# Mutating a minibinder against a DUF458 protein

The target was a DUF458 domain-containing protein from Aminobacterium.

Target sequence: MLRSPTWGRLSLCQAINKVMDFVSGDKSKTYRFIIGTDSQVHRERRTVFVSTIIVHRVGYGAICFYESRGEVKKYSLRERMFTEVFLSLDLATRFLDELKVKDYSFFQHMGSIEIHVDVGENGATRDLVSAVTGMVKGCGFICRTKPEACGASTVADRLTKVPLVQKNNVFEVTAS

Starting binder sequence: QSLEERESALRRFFEQFLEEFREAISSDDDDDDDDDDDDDDDREEIFEFMRREMNQILRRAIRFFRFLRERQ

All structures and binding outcomes here are predictions from modelled interfaces, not measurements.

Round 1. Tyrosine in place of Leu10, in the binder's first helix, was predicted to bind far worse than the starting design. The leucine had rested against the target's Gly138 and Cys139, whereas the tyrosine variant could not be placed with confidence. A helix surface at a glycine allows a close approach, which may have left no room for a large ring. The starting sequence remained the working design.

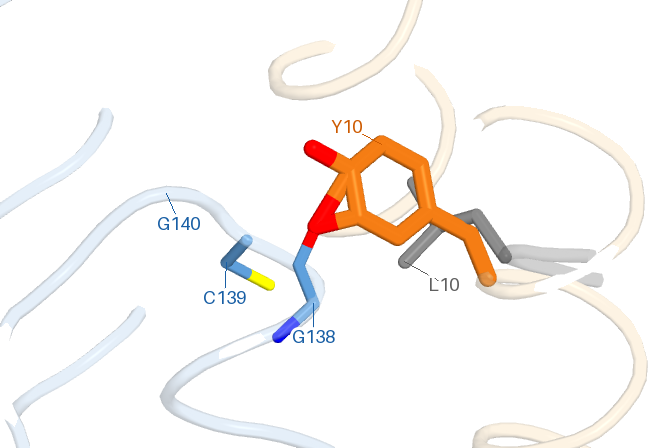
Tyrosine (orange) in place of the binder's Leu10 (gray), with target residues Gly138, Cys139 and Gly140 in blue. Only one of the repeated predictions is pictured each time, with dashes for its possible hydrogen bonds; the discussion ignores those that don't recur across predictions.

Round 2. With tyrosine in place of Arg63, in its second helix, the design was a much poorer predicted binder. The arginine had formed a salt bridge with the target's Asp97 while lying near the like charge of Lys100. Tyrosine lay against Lys100 but could not make the bridge, apparently a poor trade, and it was dropped.

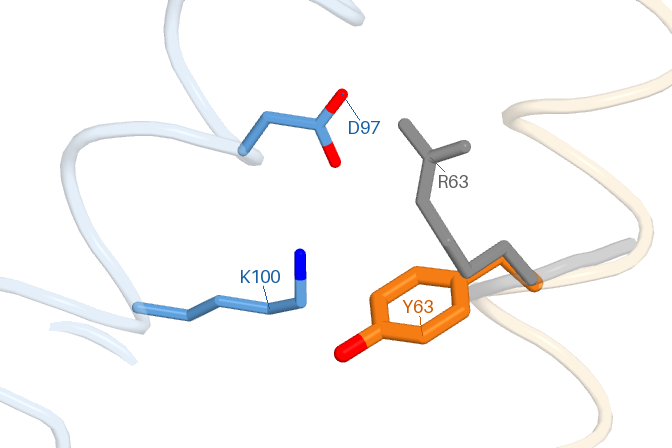
Tyrosine in place of Arg63, with the target's Asp97 and Lys100.

Round 3. Alanine in place of Leu68, near the end of the binder's second helix, was expected to reduce affinity greatly. Leucine had touched the target's Phe107; alanine instead made a backbone hydrogen bond to the target's Tyr104. The binder's Phe64 also lost contact with Phe107. Uncovering that ring probably cost more than new contacts elsewhere repaid, and leucine stayed.

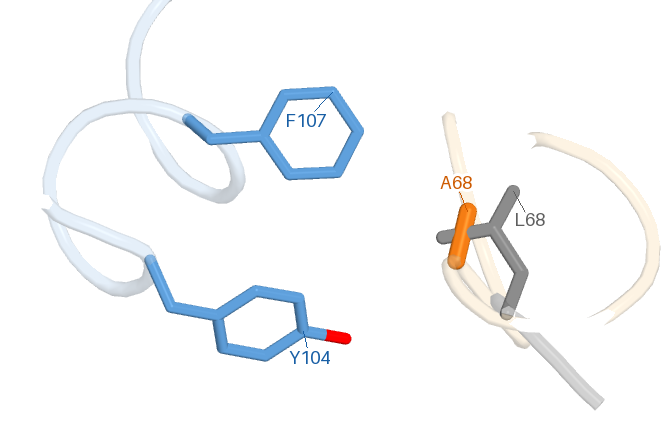
Alanine in place of Leu68, beside the target's Tyr104 and Phe107.

Round 4. Serine in place of Met50, in the binder's second helix, was computed to be highly unfavorable. Methionine had lain against the target's Phe86, and the serine variant gave no reliable bound arrangement. A short polar side chain is likely a poor partner for that hydrophobic ring. The mutation was discarded.

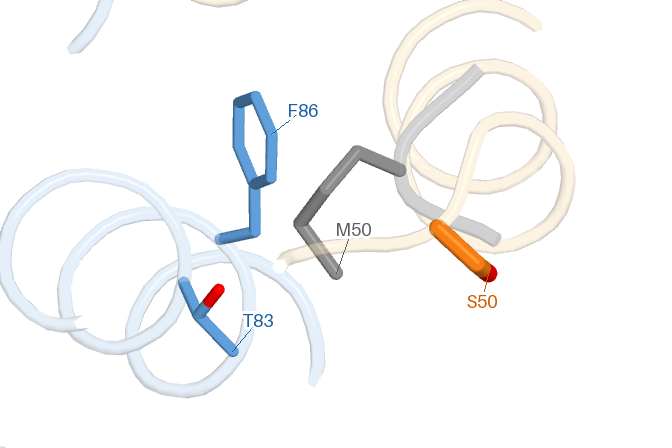
Serine in place of Met50, overlaid on the working design's pose, with the target's Thr83 and Phe86.

Round 5. The design with valine in place of Leu10 was expected to be a weaker binder and was set aside. Valine kept leucine's contact with the target's Gly138 but no longer reached Cys139. Together with the tyrosine result, this suggested a site sensitive to size and shape in both directions.

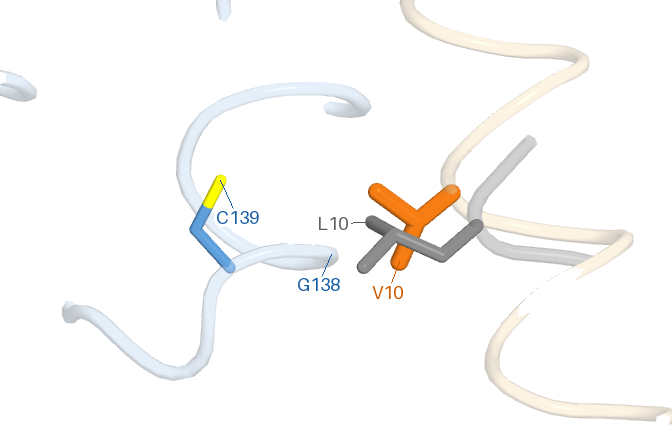
Valine in place of Leu10, with the target's Gly138 and Cys139.

Round 6. Methionine in place of Ile57, in the binder's second helix, left predicted binding about the same. Both side chains met the target's Phe86, Leu89 and Asp90, so either hydrophobic shape seemed to serve. Among other shifts, the binder's Arg63 lost its salt bridge to the target's Asp97, a hint that this bridge alone might not explain round 2. Isoleucine was retained.

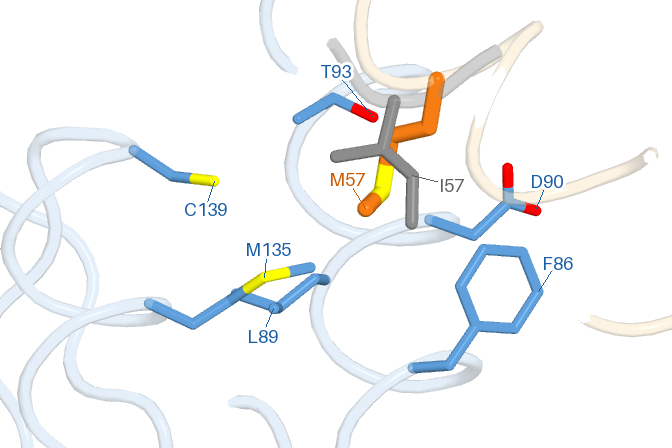
Methionine in place of Ile57, among the target's Phe86, Leu89, Asp90, Thr93, Met135 and Cys139.

Round 7. Phenylalanine in place of the binder's Leu68 was predicted to bind much worse. Like leucine, it touched the target's Phe107, and the binder's Phe64 and Arg71 gained contacts with the target's Thr93 and Gln108, respectively. The contacts did not explain the loss. Leucine was kept, having outperformed both a smaller and a larger residue.

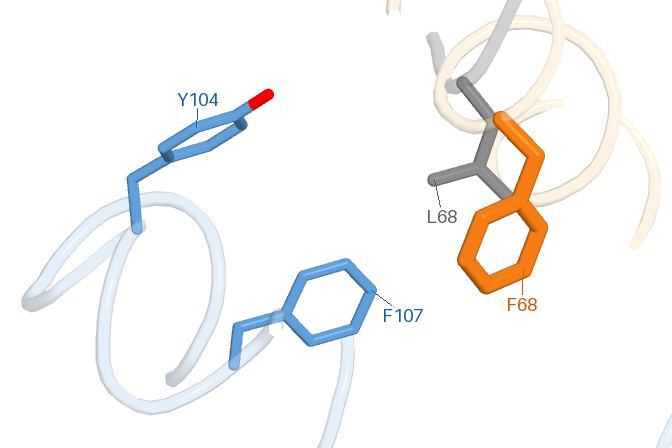
Phenylalanine in place of Leu68, with the target's Tyr104 and Phe107.

Round 8. Methionine in place of Phe65, in the binder's second helix, gave a poorer predicted binder and was not adopted. Either residue only grazed the target's Gly138. Contacts came and went elsewhere, including a lost salt bridge between the binder's Asp39 and the target's Lys74, so the effect may have been indirect.

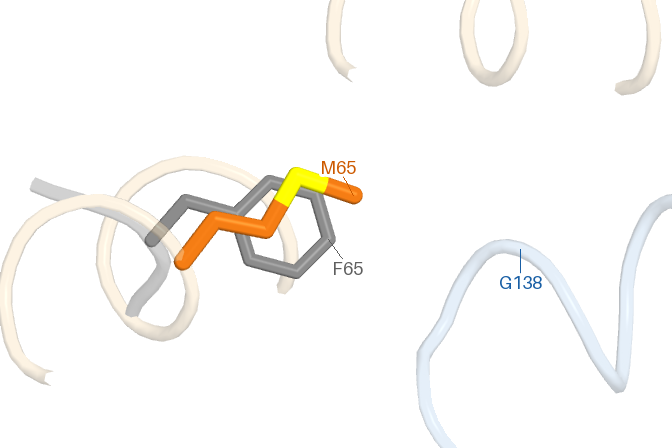
Methionine in place of Phe65, near the target's Gly138.

Round 9. Valine in place of Met54, also in the binder's second helix, was expected to reduce affinity. Both residues touched the target's Phe86, but that ring lost the binder's Phe17 as a neighbor and gained Glu53. Valine is shorter, branches near the backbone and suits helices less well, any of which might have mattered. Methionine remained.

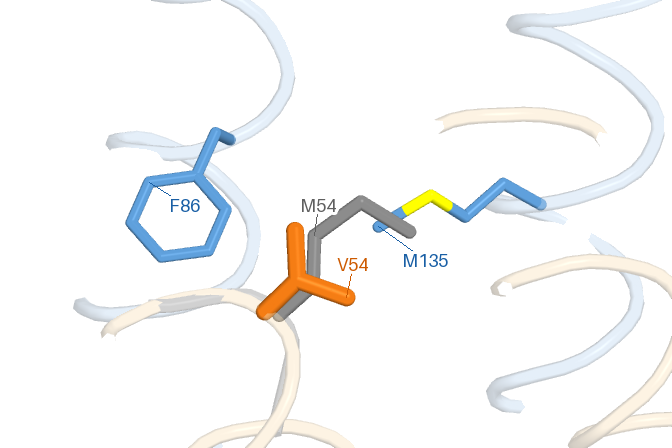
Valine in place of Met54, with the target's Phe86 and Met135.

Round 10. Leucine in place of Phe13, in the binder's first helix, was computed to be roughly neutral. It sat against the target's Gly134 as phenylalanine had, suggesting that this contact did not require an aromatic ring. The working design was unchanged.

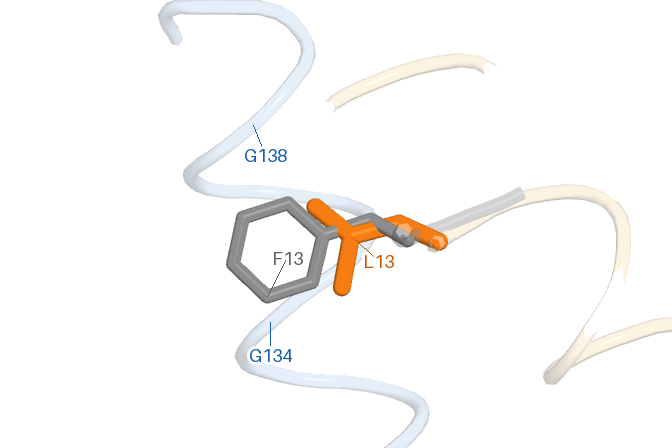
Leucine in place of Phe13, with the target's Gly134 and Gly138.

Round 11. With glutamate in place of Arg60, in its second helix, the design was expected to be a far weaker binder. Arginine had made a salt bridge to the target's Asp90 and a hydrogen bond to Thr93, while lying against the like-charged Arg94. The variant's position on the target was uncertain. Reversing the charge probably turned attraction to Asp90 into repulsion, and arginine was kept.

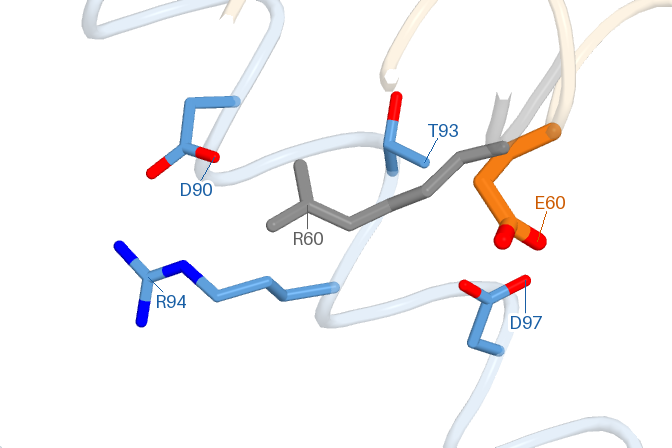
Glutamate in place of Arg60, with the target's Asp90, Thr93, Arg94 and Asp97.

Round 12. Leucine in place of Phe17, in the binder's first helix, made little difference to predicted affinity. It reached the same target residues, Phe82, Phe86, Ala131, Val132 and Met135, so this hydrophobic patch appeared to accept either side chain. The mutation was not carried forward.

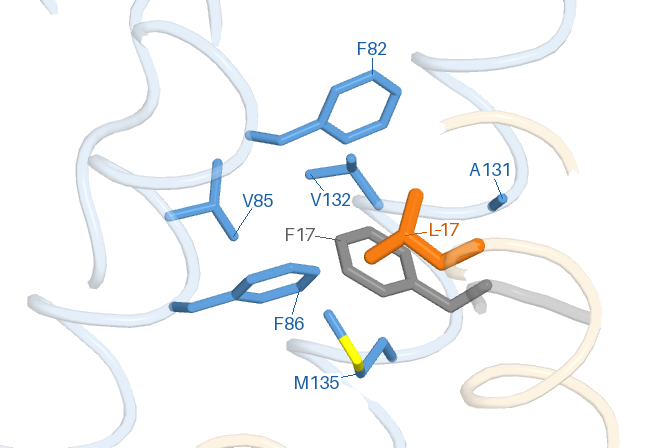
Leucine in place of Phe17, among the target's Phe82, Val85, Phe86, Ala131, Val132 and Met135.

Round 13. Phenylalanine in place of Ile46, in the binder's second helix, was predicted to bind far better, and this variant became the working design. Its target partners were still Lys73, Tyr75 and Glu79, but a broad ring may have covered the tyrosine and the carbon stretches of the charged side chains more fully. Elsewhere, the binder's Phe13, Glu20 and Glu53 gained contacts with the target's Gly138, Phe82 and Phe86, respectively, while its Phe17 left Phe86 and its Asp39 and Asp42 each lost a salt bridge. The same gains had appeared in round 6 without benefit, making local fit the likelier explanation.

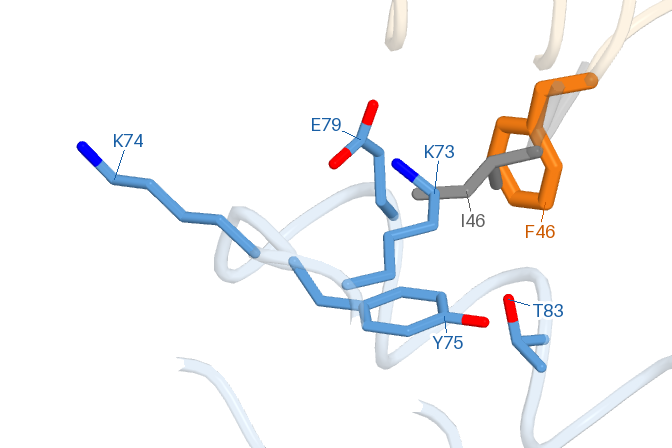
Phenylalanine in place of Ile46, with the target's Lys73, Lys74, Tyr75, Glu79 and Thr83.

Round 14. Tyrosine in place of the binder's Phe13 was predicted to bind about as well as the new working design. Both rings lay against the target's Gly134, Met135 and Gly138, and the added hydroxyl seemed to contribute little. Phenylalanine stayed.

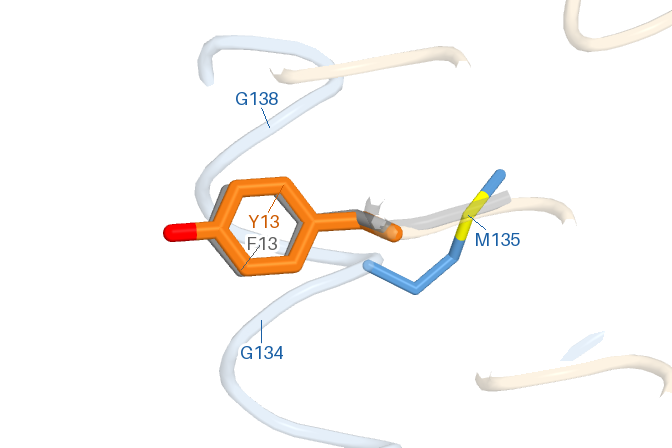
Tyrosine in place of Phe13, with the target's Gly134, Met135 and Gly138.

Round 15. Valine in place of Ala24, late in the binder's first helix, was expected to enhance affinity and was kept. In the working design, alanine had touched only the target's Phe82, whereas valine also reached Arg78 and Glu79. The binder's Phe49 gained a contact with the target's Phe86 as well. The larger side chain plausibly filled space that alanine had left open.

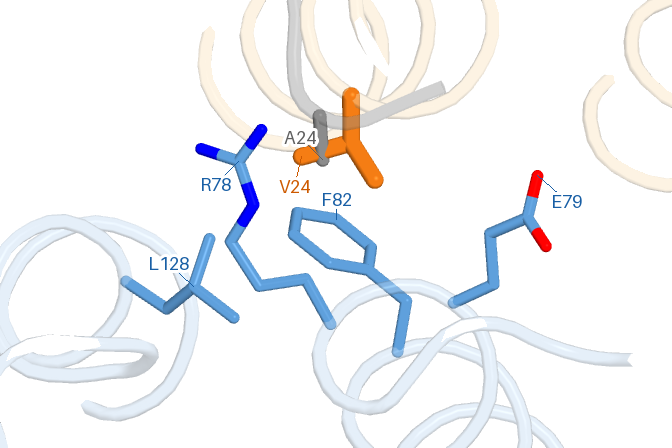
Valine in place of Ala24, with the target's Arg78, Glu79, Phe82 and Leu128.

The best design overall carried phenylalanine in place of Ile46 and valine in place of Ala24, and was expected to be a far stronger binder than the starting design.

Final binder sequence: QSLEERESALRRFFEQFLEEFREVISSDDDDDDDDDDDDDDDREEFFEFMRREMNQILRRAIRFFRFLRERQ

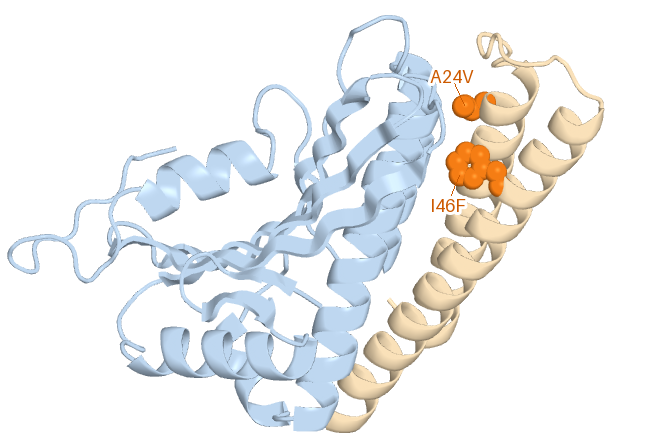
The final complex, with the target in pale blue, the binder in pale orange and the mutated side chains as orange spheres.

The predictions favored a binder that covered the target's hydrophobic surface around Phe82, Phe86 and Met135. On the binder, methionine was preferred to the shorter residues tried at positions 50 and 54, while positions 13, 17 and 57 tolerated other bulky, largely nonpolar side chains. The predicted gains came from adding bulk near the target's Glu79, with an aromatic ring at binder position 46 and a small branched side chain at 24.

Farther along the interface, the predictions favored arginine at binder positions 60 and 63, facing the target's Asp90 and Asp97, and leucine at 10, against the target's Gly138 and Cys139. They also favored keeping the binder's Phe65 and Leu68, although Leu68 made no clear target contact in the final model. The changes to avoid, by these predictions, were giving up those arginines, shrinking or enlarging either leucine, and putting a small polar residue at position 50.